The target was a CopG family transcriptional regulator from Halorubraceae, with this sequence: MKDRQVRLRDDHYQYVQDSAFTLSGLVREAINDVMEGKDEFPSATSRDTDEHELIRTSVTVTDEHEEYLRSQDVVFSVFVHQLIEKRMMRERKLEQLEEEWEDGLD

The starting design was a 90-residue minibinder: SIEAEYRRFVETMNTGQSLIALLTSKAEMTTALAGIDAKSKDPDNEAAIKYRRVVEAEISTIETKIARTGERLRQLLRGYLERLAARLAQ

Folding the sequences together gives this model.
């Protein structure tokens, strides 16, 4: 296990704190998805943090994850940012589809 | 070393927590799917079809992660017991 420091947007931090998952658990699962060819690391080198406070926190990854990350051209803070954004957007999409379905029942 | 054993223990606990969270998420999606089946009488309702497809895709994704996380947890626990048995034999 290796530690990586990351600064999260405050809303991203709160989202994870309100979930059943840990930040480290989500990050390790996302790296596993990339290593299995089910996802890709972002090519972007920056993220939108305008109008947000940043919260410094630590993420633990496996030694295998650390070695893989070092072999890749990825900006870790961008990876974590997009990971959380994707989860939040997916949950929002599910809520929207549920609402549309419920409205059609009437 | 003690540090290495502690870090393996932390990984084991975190993997177990991830598995519990995944099982909880699957239960929530399964409940949503059952709700669609119980309340949608028209098989051609496009809103229901769209929602069901996304819920089913989410369940499939969660099931893959459960299998991967469960296998990792089994490996960690097996390794821990083997190392403990070796130490007790010395």

All structures and binding effects described here were predicted by computation, and none was measured in an experiment.

The first candidate carried G35Y and I36V in the binder's first helix, where G35 grazed target W101 and I36 rested against it. For this variant, predicted binding deteriorated. Y35 hydrogen-bonded to target E98 and E102, and both new side chains touched W101, but binder S40 lost its hydrogen bond to that tryptophan. Making room for tyrosine may have cost more than the new contacts returned. The starting design remained the running best.

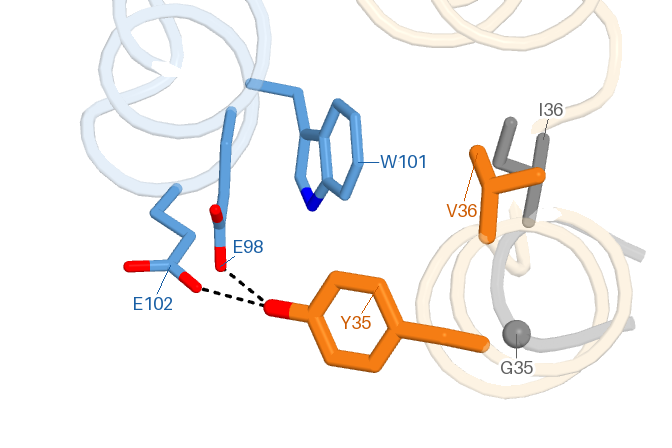
G35Y and I36V beside target E98, W101 and E102, with old side chains in gray, new ones in orange and target residues in blue. Only one of the repeated predictions is pictured each time, with dashes for its possible hydrogen bonds; the text follows the consensus of the predictions, so the two can differ.

Next came A47I and V55F in the second helix. Binder A47 lay against target W101, and V55 just reached target L94. The change seemed to hurt predicted binding badly. No reliable pose emerged, so crowding by the larger side chains was only a guess at the cause.

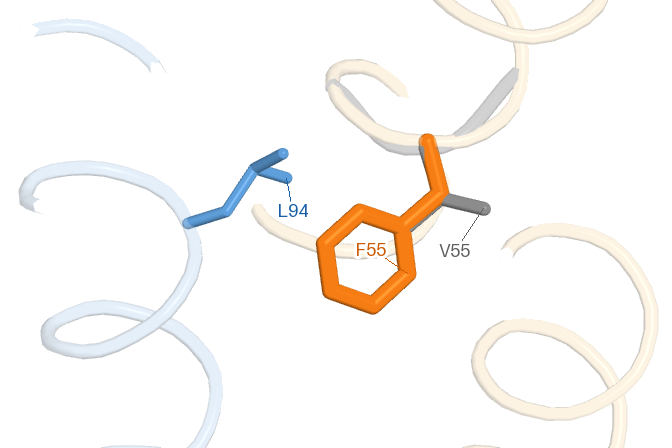
An overlay of V55F near target L94.

Another candidate combined L22D with I36V in the first helix, where L22 sat against target F21 and I36 against target W101. The binder was predicted to be far looser than the running best, and it could not be placed with confidence. A carboxylate would be a poor partner for a phenyl ring, though the shorter valine may also have contributed.

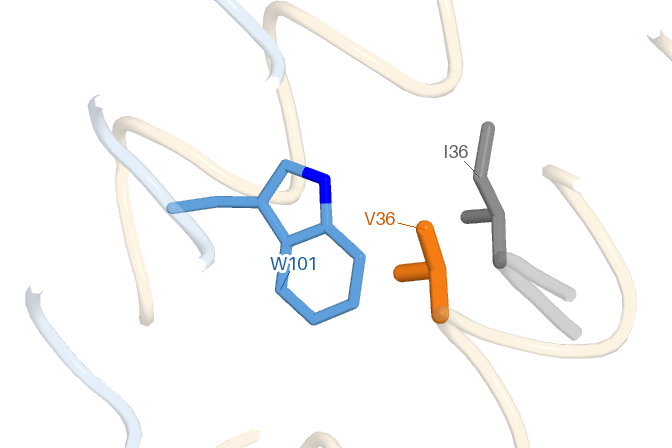
I36V beside target W101.

A47D and V54Y altered the second helix, where A47 touched target W101 and V54 touched target L94 and L97. For this variant, modelled binding weakened. Y54 kept both leucine contacts and added target K93. D47 still met W101 but sat near the negative charge of target E100, and binder S40 lost its hydrogen bond. Repulsion and that lost bond plausibly outweighed the extra packing.

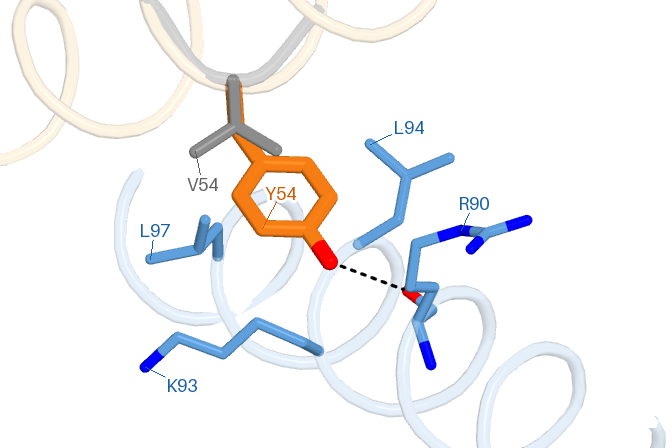
V54Y among target R90, K93, L94 and L97.

E58W and R68L replaced charged residues farther along that helix. Binder E58 formed a salt bridge with target R90, while binder R68 bridged to target E29, D33 and E36. In the prediction, the change appeared to do severe harm. There was no dependable pose to inspect, but neither hydrophobic replacement could have maintained those charge pairs.

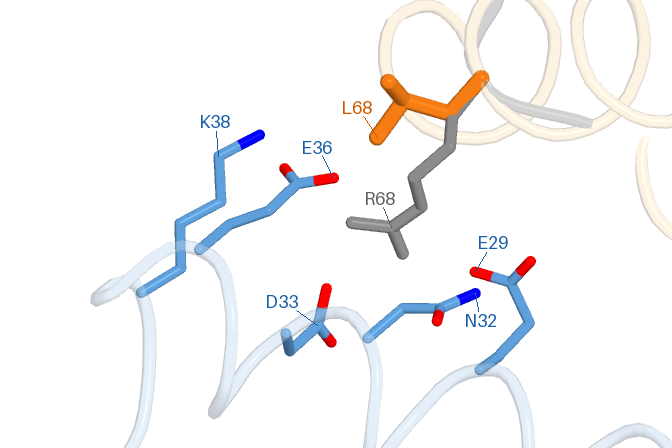
An overlay of R68L with target E29, N32, D33, E36 and K38.

R7K and Y51L edited one residue in each of these helices. Binder R7 skimmed target M1 and D3, whereas Y51 nestled against target L97, E98 and W101. The binder was expected to be much looser than the running best, and its position was uncertain. Since lysine preserved the charge of a marginal contact, losing the aromatic ring seemed the likelier cause.

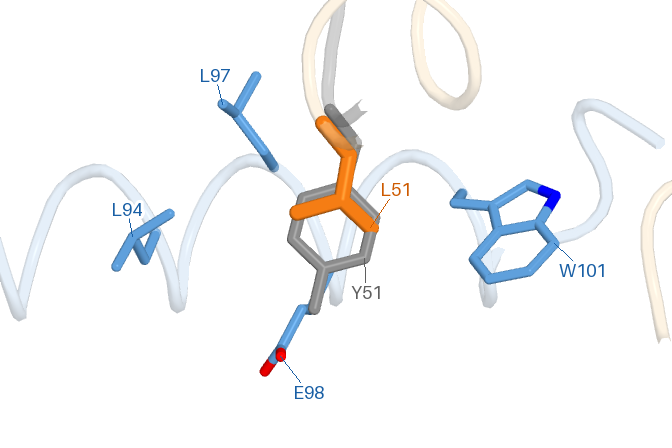
Y51L among target L94, L97, E98 and W101.

L22K and E58M revisited the leucine against target F21 and the glutamate paired with target R90. For this variant, predicted binding deteriorated sharply, leaving no trustworthy pose. Putting a charge on a hydrophobic patch and removing one from a salt bridge could each have been responsible.

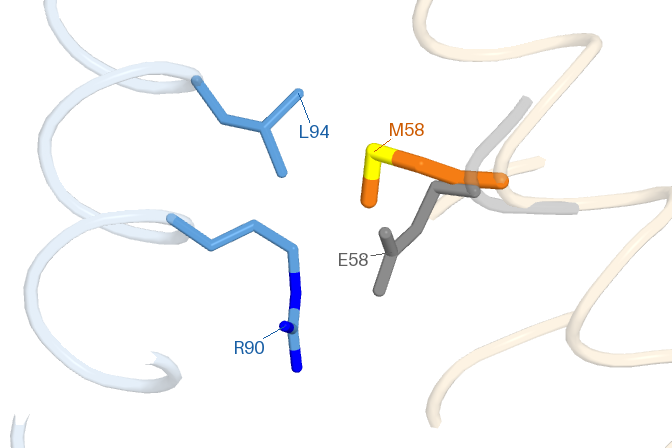
An overlay of E58M near target R90 and L94.

I36L and S40N both concerned target W101, which binder I36 touched from the first helix and S40 hydrogen-bonded from the adjoining loop. The change seemed to do little to predicted binding. Both new residues leaned on the tryptophan, and binder N14 and S25 gained contacts with target R28 and F21, respectively. That packing may have offset the missing hydrogen bond. The edits were not kept.

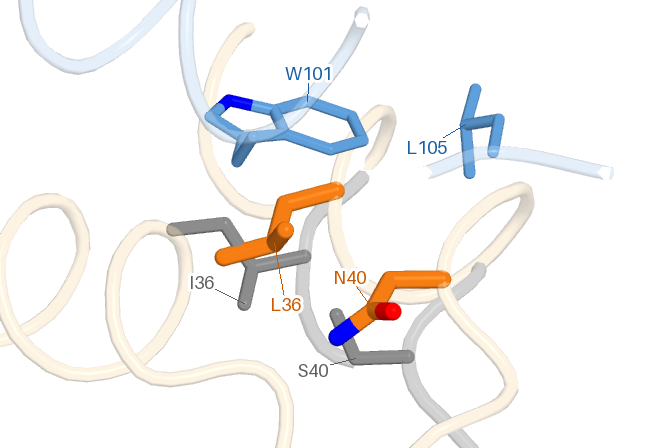
S40N and I36L near target W101 and L105.

S18T in the first helix came with A48S in the second. Binder S18 only brushed target F21 and G25, and A48 hardly reached target W101. The binder was predicted to be tighter than the running best. T18 settled against target E29, and S48 hydrogen-bonded to W101, although binder A47 lost its packing there. Binder N14 also met target R28, and binder R68 gained a hydrogen bond to the backbone of target E29. An added methyl and hydroxyl apparently fitted without crowding, though neither could be credited alone. Both edits were carried forward in the new running best.

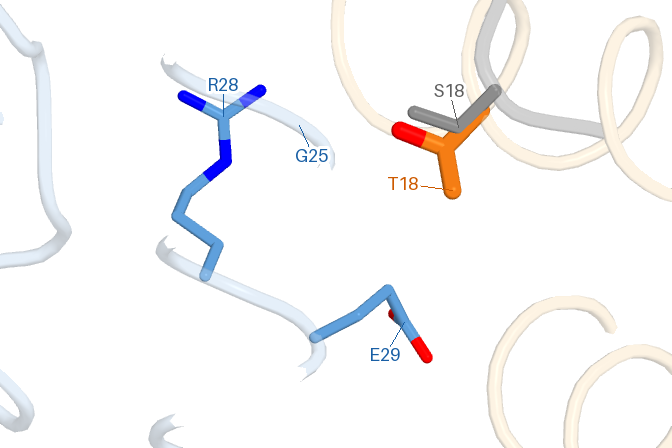
S18T beside target G25, R28 and E29.

On that background came A21H and Y51F. Binder A21, in the first helix, lay against target A20 and F21, while Y51 still met target L97, E98 and W101. For this variant, computed binding fell steeply, and no convincing pose was found. Histidine may have been too large for the alanine's place, or the tyrosine hydroxyl may have mattered in a way its contacts did not reveal.

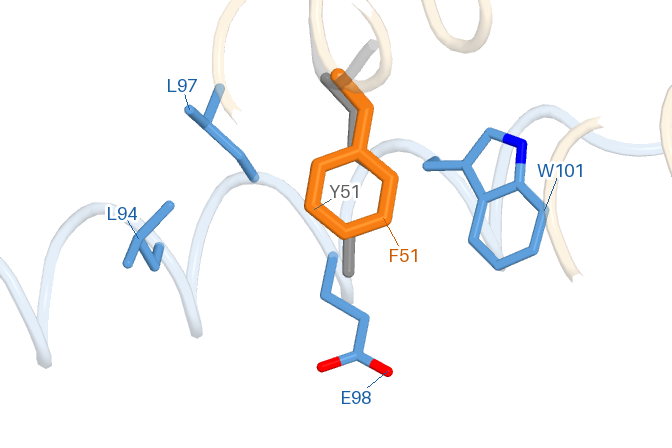
Y51F among target L94, L97, E98 and W101.

Q17N and Y51T changed a first-helix glutamine lightly touching target T22, and the same tyrosine against target L97, E98 and W101. The change seemed to hurt greatly in the prediction. The binder adopted a different pose, with T51 touching target K2 and hydrogen-bonding to target D3, while N17 had no consistent partner. Threonine was probably too small to hold the tyrosine's original site.

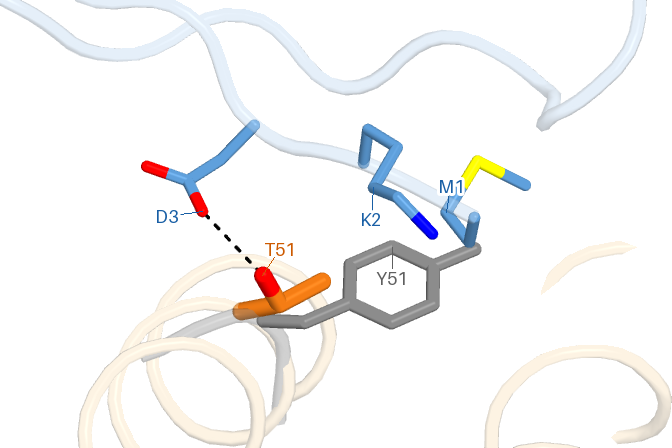
An overlay of Y51T with target M1, K2 and D3.

E58A and K65L involved second-helix salt bridges, from binder E58 to target R90 and from binder K65 to target D33. The modelled binder was far looser than the running best and had no well-defined placement. This again suggested that the charged stretch of the target needed complementary charges, without showing which bridge mattered more.

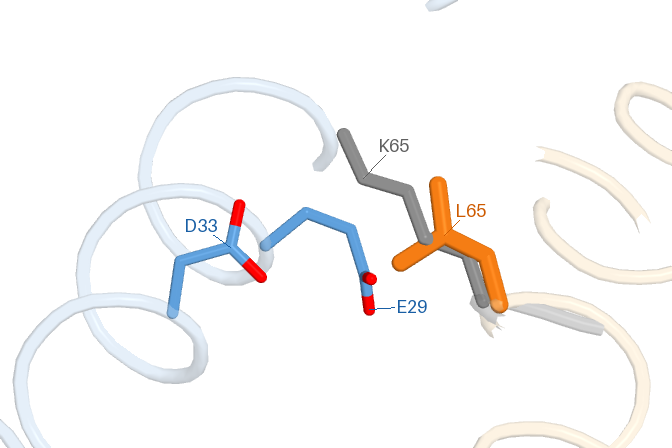
An overlay of K65L near target E29 and D33.

The next candidate carried R7E and K50R. Binder R7 sat near the similarly charged target K2, and K50, in the second helix, rested on target L97. For this variant, predicted binding stayed about the same. R50 formed a salt bridge with target E100, and E7 hydrogen-bonded to the backbone of target M1 but approached the negative target D63. Gains and penalties may have cancelled, and neither edit was retained.

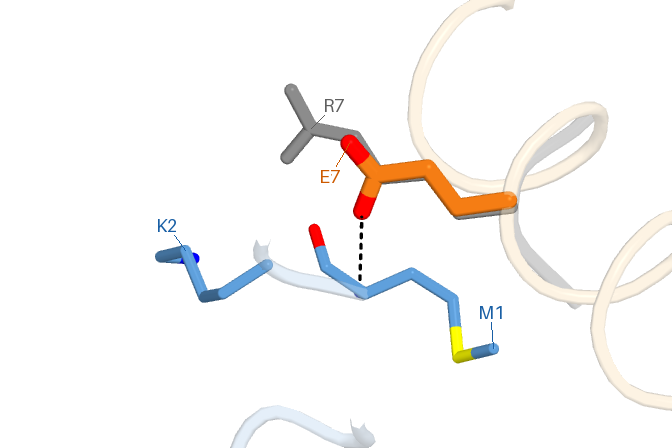
R7E beside target M1 and K2.

E11P and S25M both fell in the first helix, where E11 contacted target M1 and S25 grazed target F21. The change appeared to hurt modelled binding considerably. P11 still touched M1, M25 pressed against F21, and some contacts formed elsewhere. However, binder K39 and V54 lost their respective contacts with target L105 and L94, and binder T69 lost its hydrogen bond to target E29. Proline lacks the backbone hydrogen-bond donor that a helix uses, so a distortion may have spread across the interface.

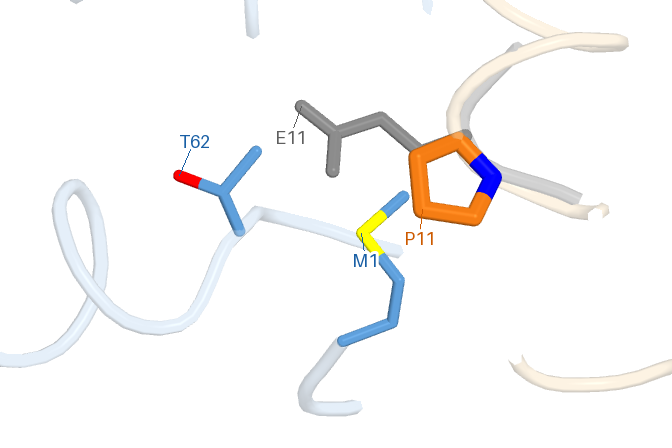
E11P near target M1 and T62.

N14A and E58D shortened a side chain in each helix. Binder N14 lay against target R28, and E58 both touched and formed a salt bridge with target R90. The binder was computed to be tighter than the running best. D58 kept the bridge, A14 only brushed target M1 and R28, and binder T24 gained a contact with target A20. Alanine may have steadied the helix, or the less flexible aspartate may have paired more economically, but the contacts did not settle it. Both edits were carried forward.

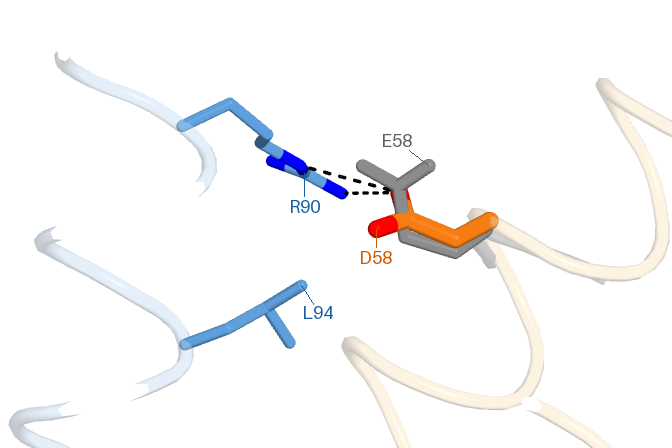
E58D beside target R90 and L94.

K50F and R68Y followed in the second helix. Binder K50 now scarcely reached target L97, while R68 still paired with target E29, D33 and E36. For this variant, predicted binding deteriorated greatly, with no reliable pose. A neutral tyrosine was probably no substitute for arginine at that acidic cluster, although the phenylalanine could have shared the blame.

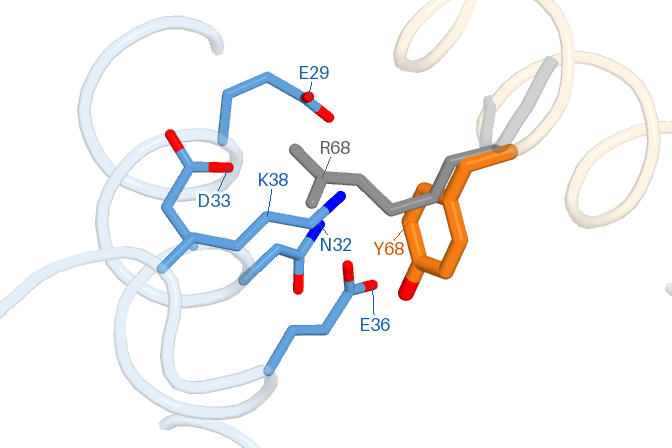
An overlay of R68Y with target E29, N32, D33, E36 and K38.

A47G and K50P changed second-helix residues that made only glancing contacts, A47 with target E100 and W101, and K50 with target L97. The change seemed to hurt predicted binding severely, and the binder's placement was unresolved. With so little direct contact to lose, the likely cause was the tendency of glycine and proline to destabilize helices.

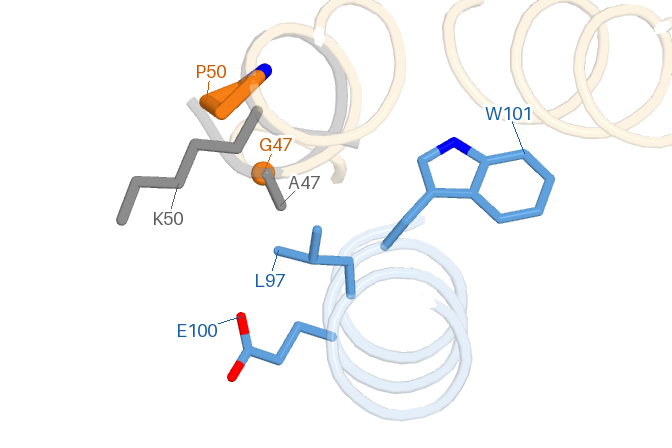
An overlay of K50P and A47G near target L97, E100 and W101.

The best design overall carried N14A, S18T, A48S and E58D. It was predicted to bind far better than the start, through a confidently modelled interface. Its sequence was: SIEAEYRRFVETMATGQTLIALLTSKAEMTTALAGIDAKSKDPDNEASIKYRRVVEADISTIETKIARTGERLRQLLRGYLERLAARLAQ

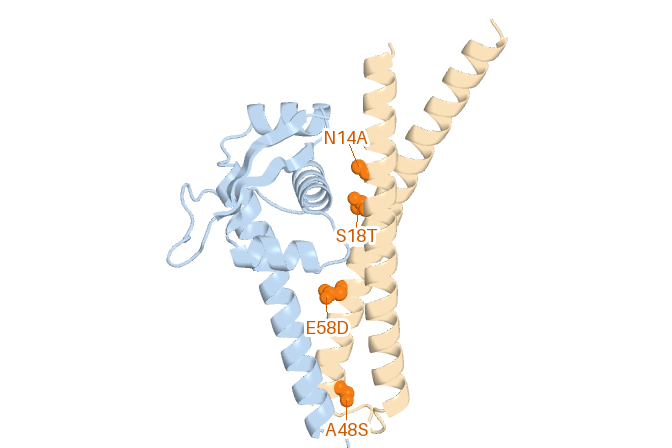
The whole final complex, with the target in pale blue, the binder in pale orange and the side chains that differ from the start as orange spheres.

For this target, the predictions favored a binder that matched hydrophobic patches and charged ones alike. Around target W101 and the nearby L94 and L97, that meant tyrosine at binder position 51, aliphatic side chains at 36 and 54, and small hydrogen-bonding serines at 40 and 48. At the target's A20 and F21 loop, it meant a small alanine at binder 21 and a hydrophobic leucine at 22. Target R90 was best served by an acid at binder 58, an aspartate in the best design. The acidic target residues E29, D33 and E36 were matched by binder K65 and R68, supported by threonines at 18 and 69.

Because the edits came in pairs, these individual preferences remained inferences. The predictions favored modest adjustments that preserved the main contacts. They went against candidates that replaced binder Y51, put a charge at 22, removed the charges at 58, 65 or 68, added bulk at 21, 35 or 47, or introduced proline into a helix.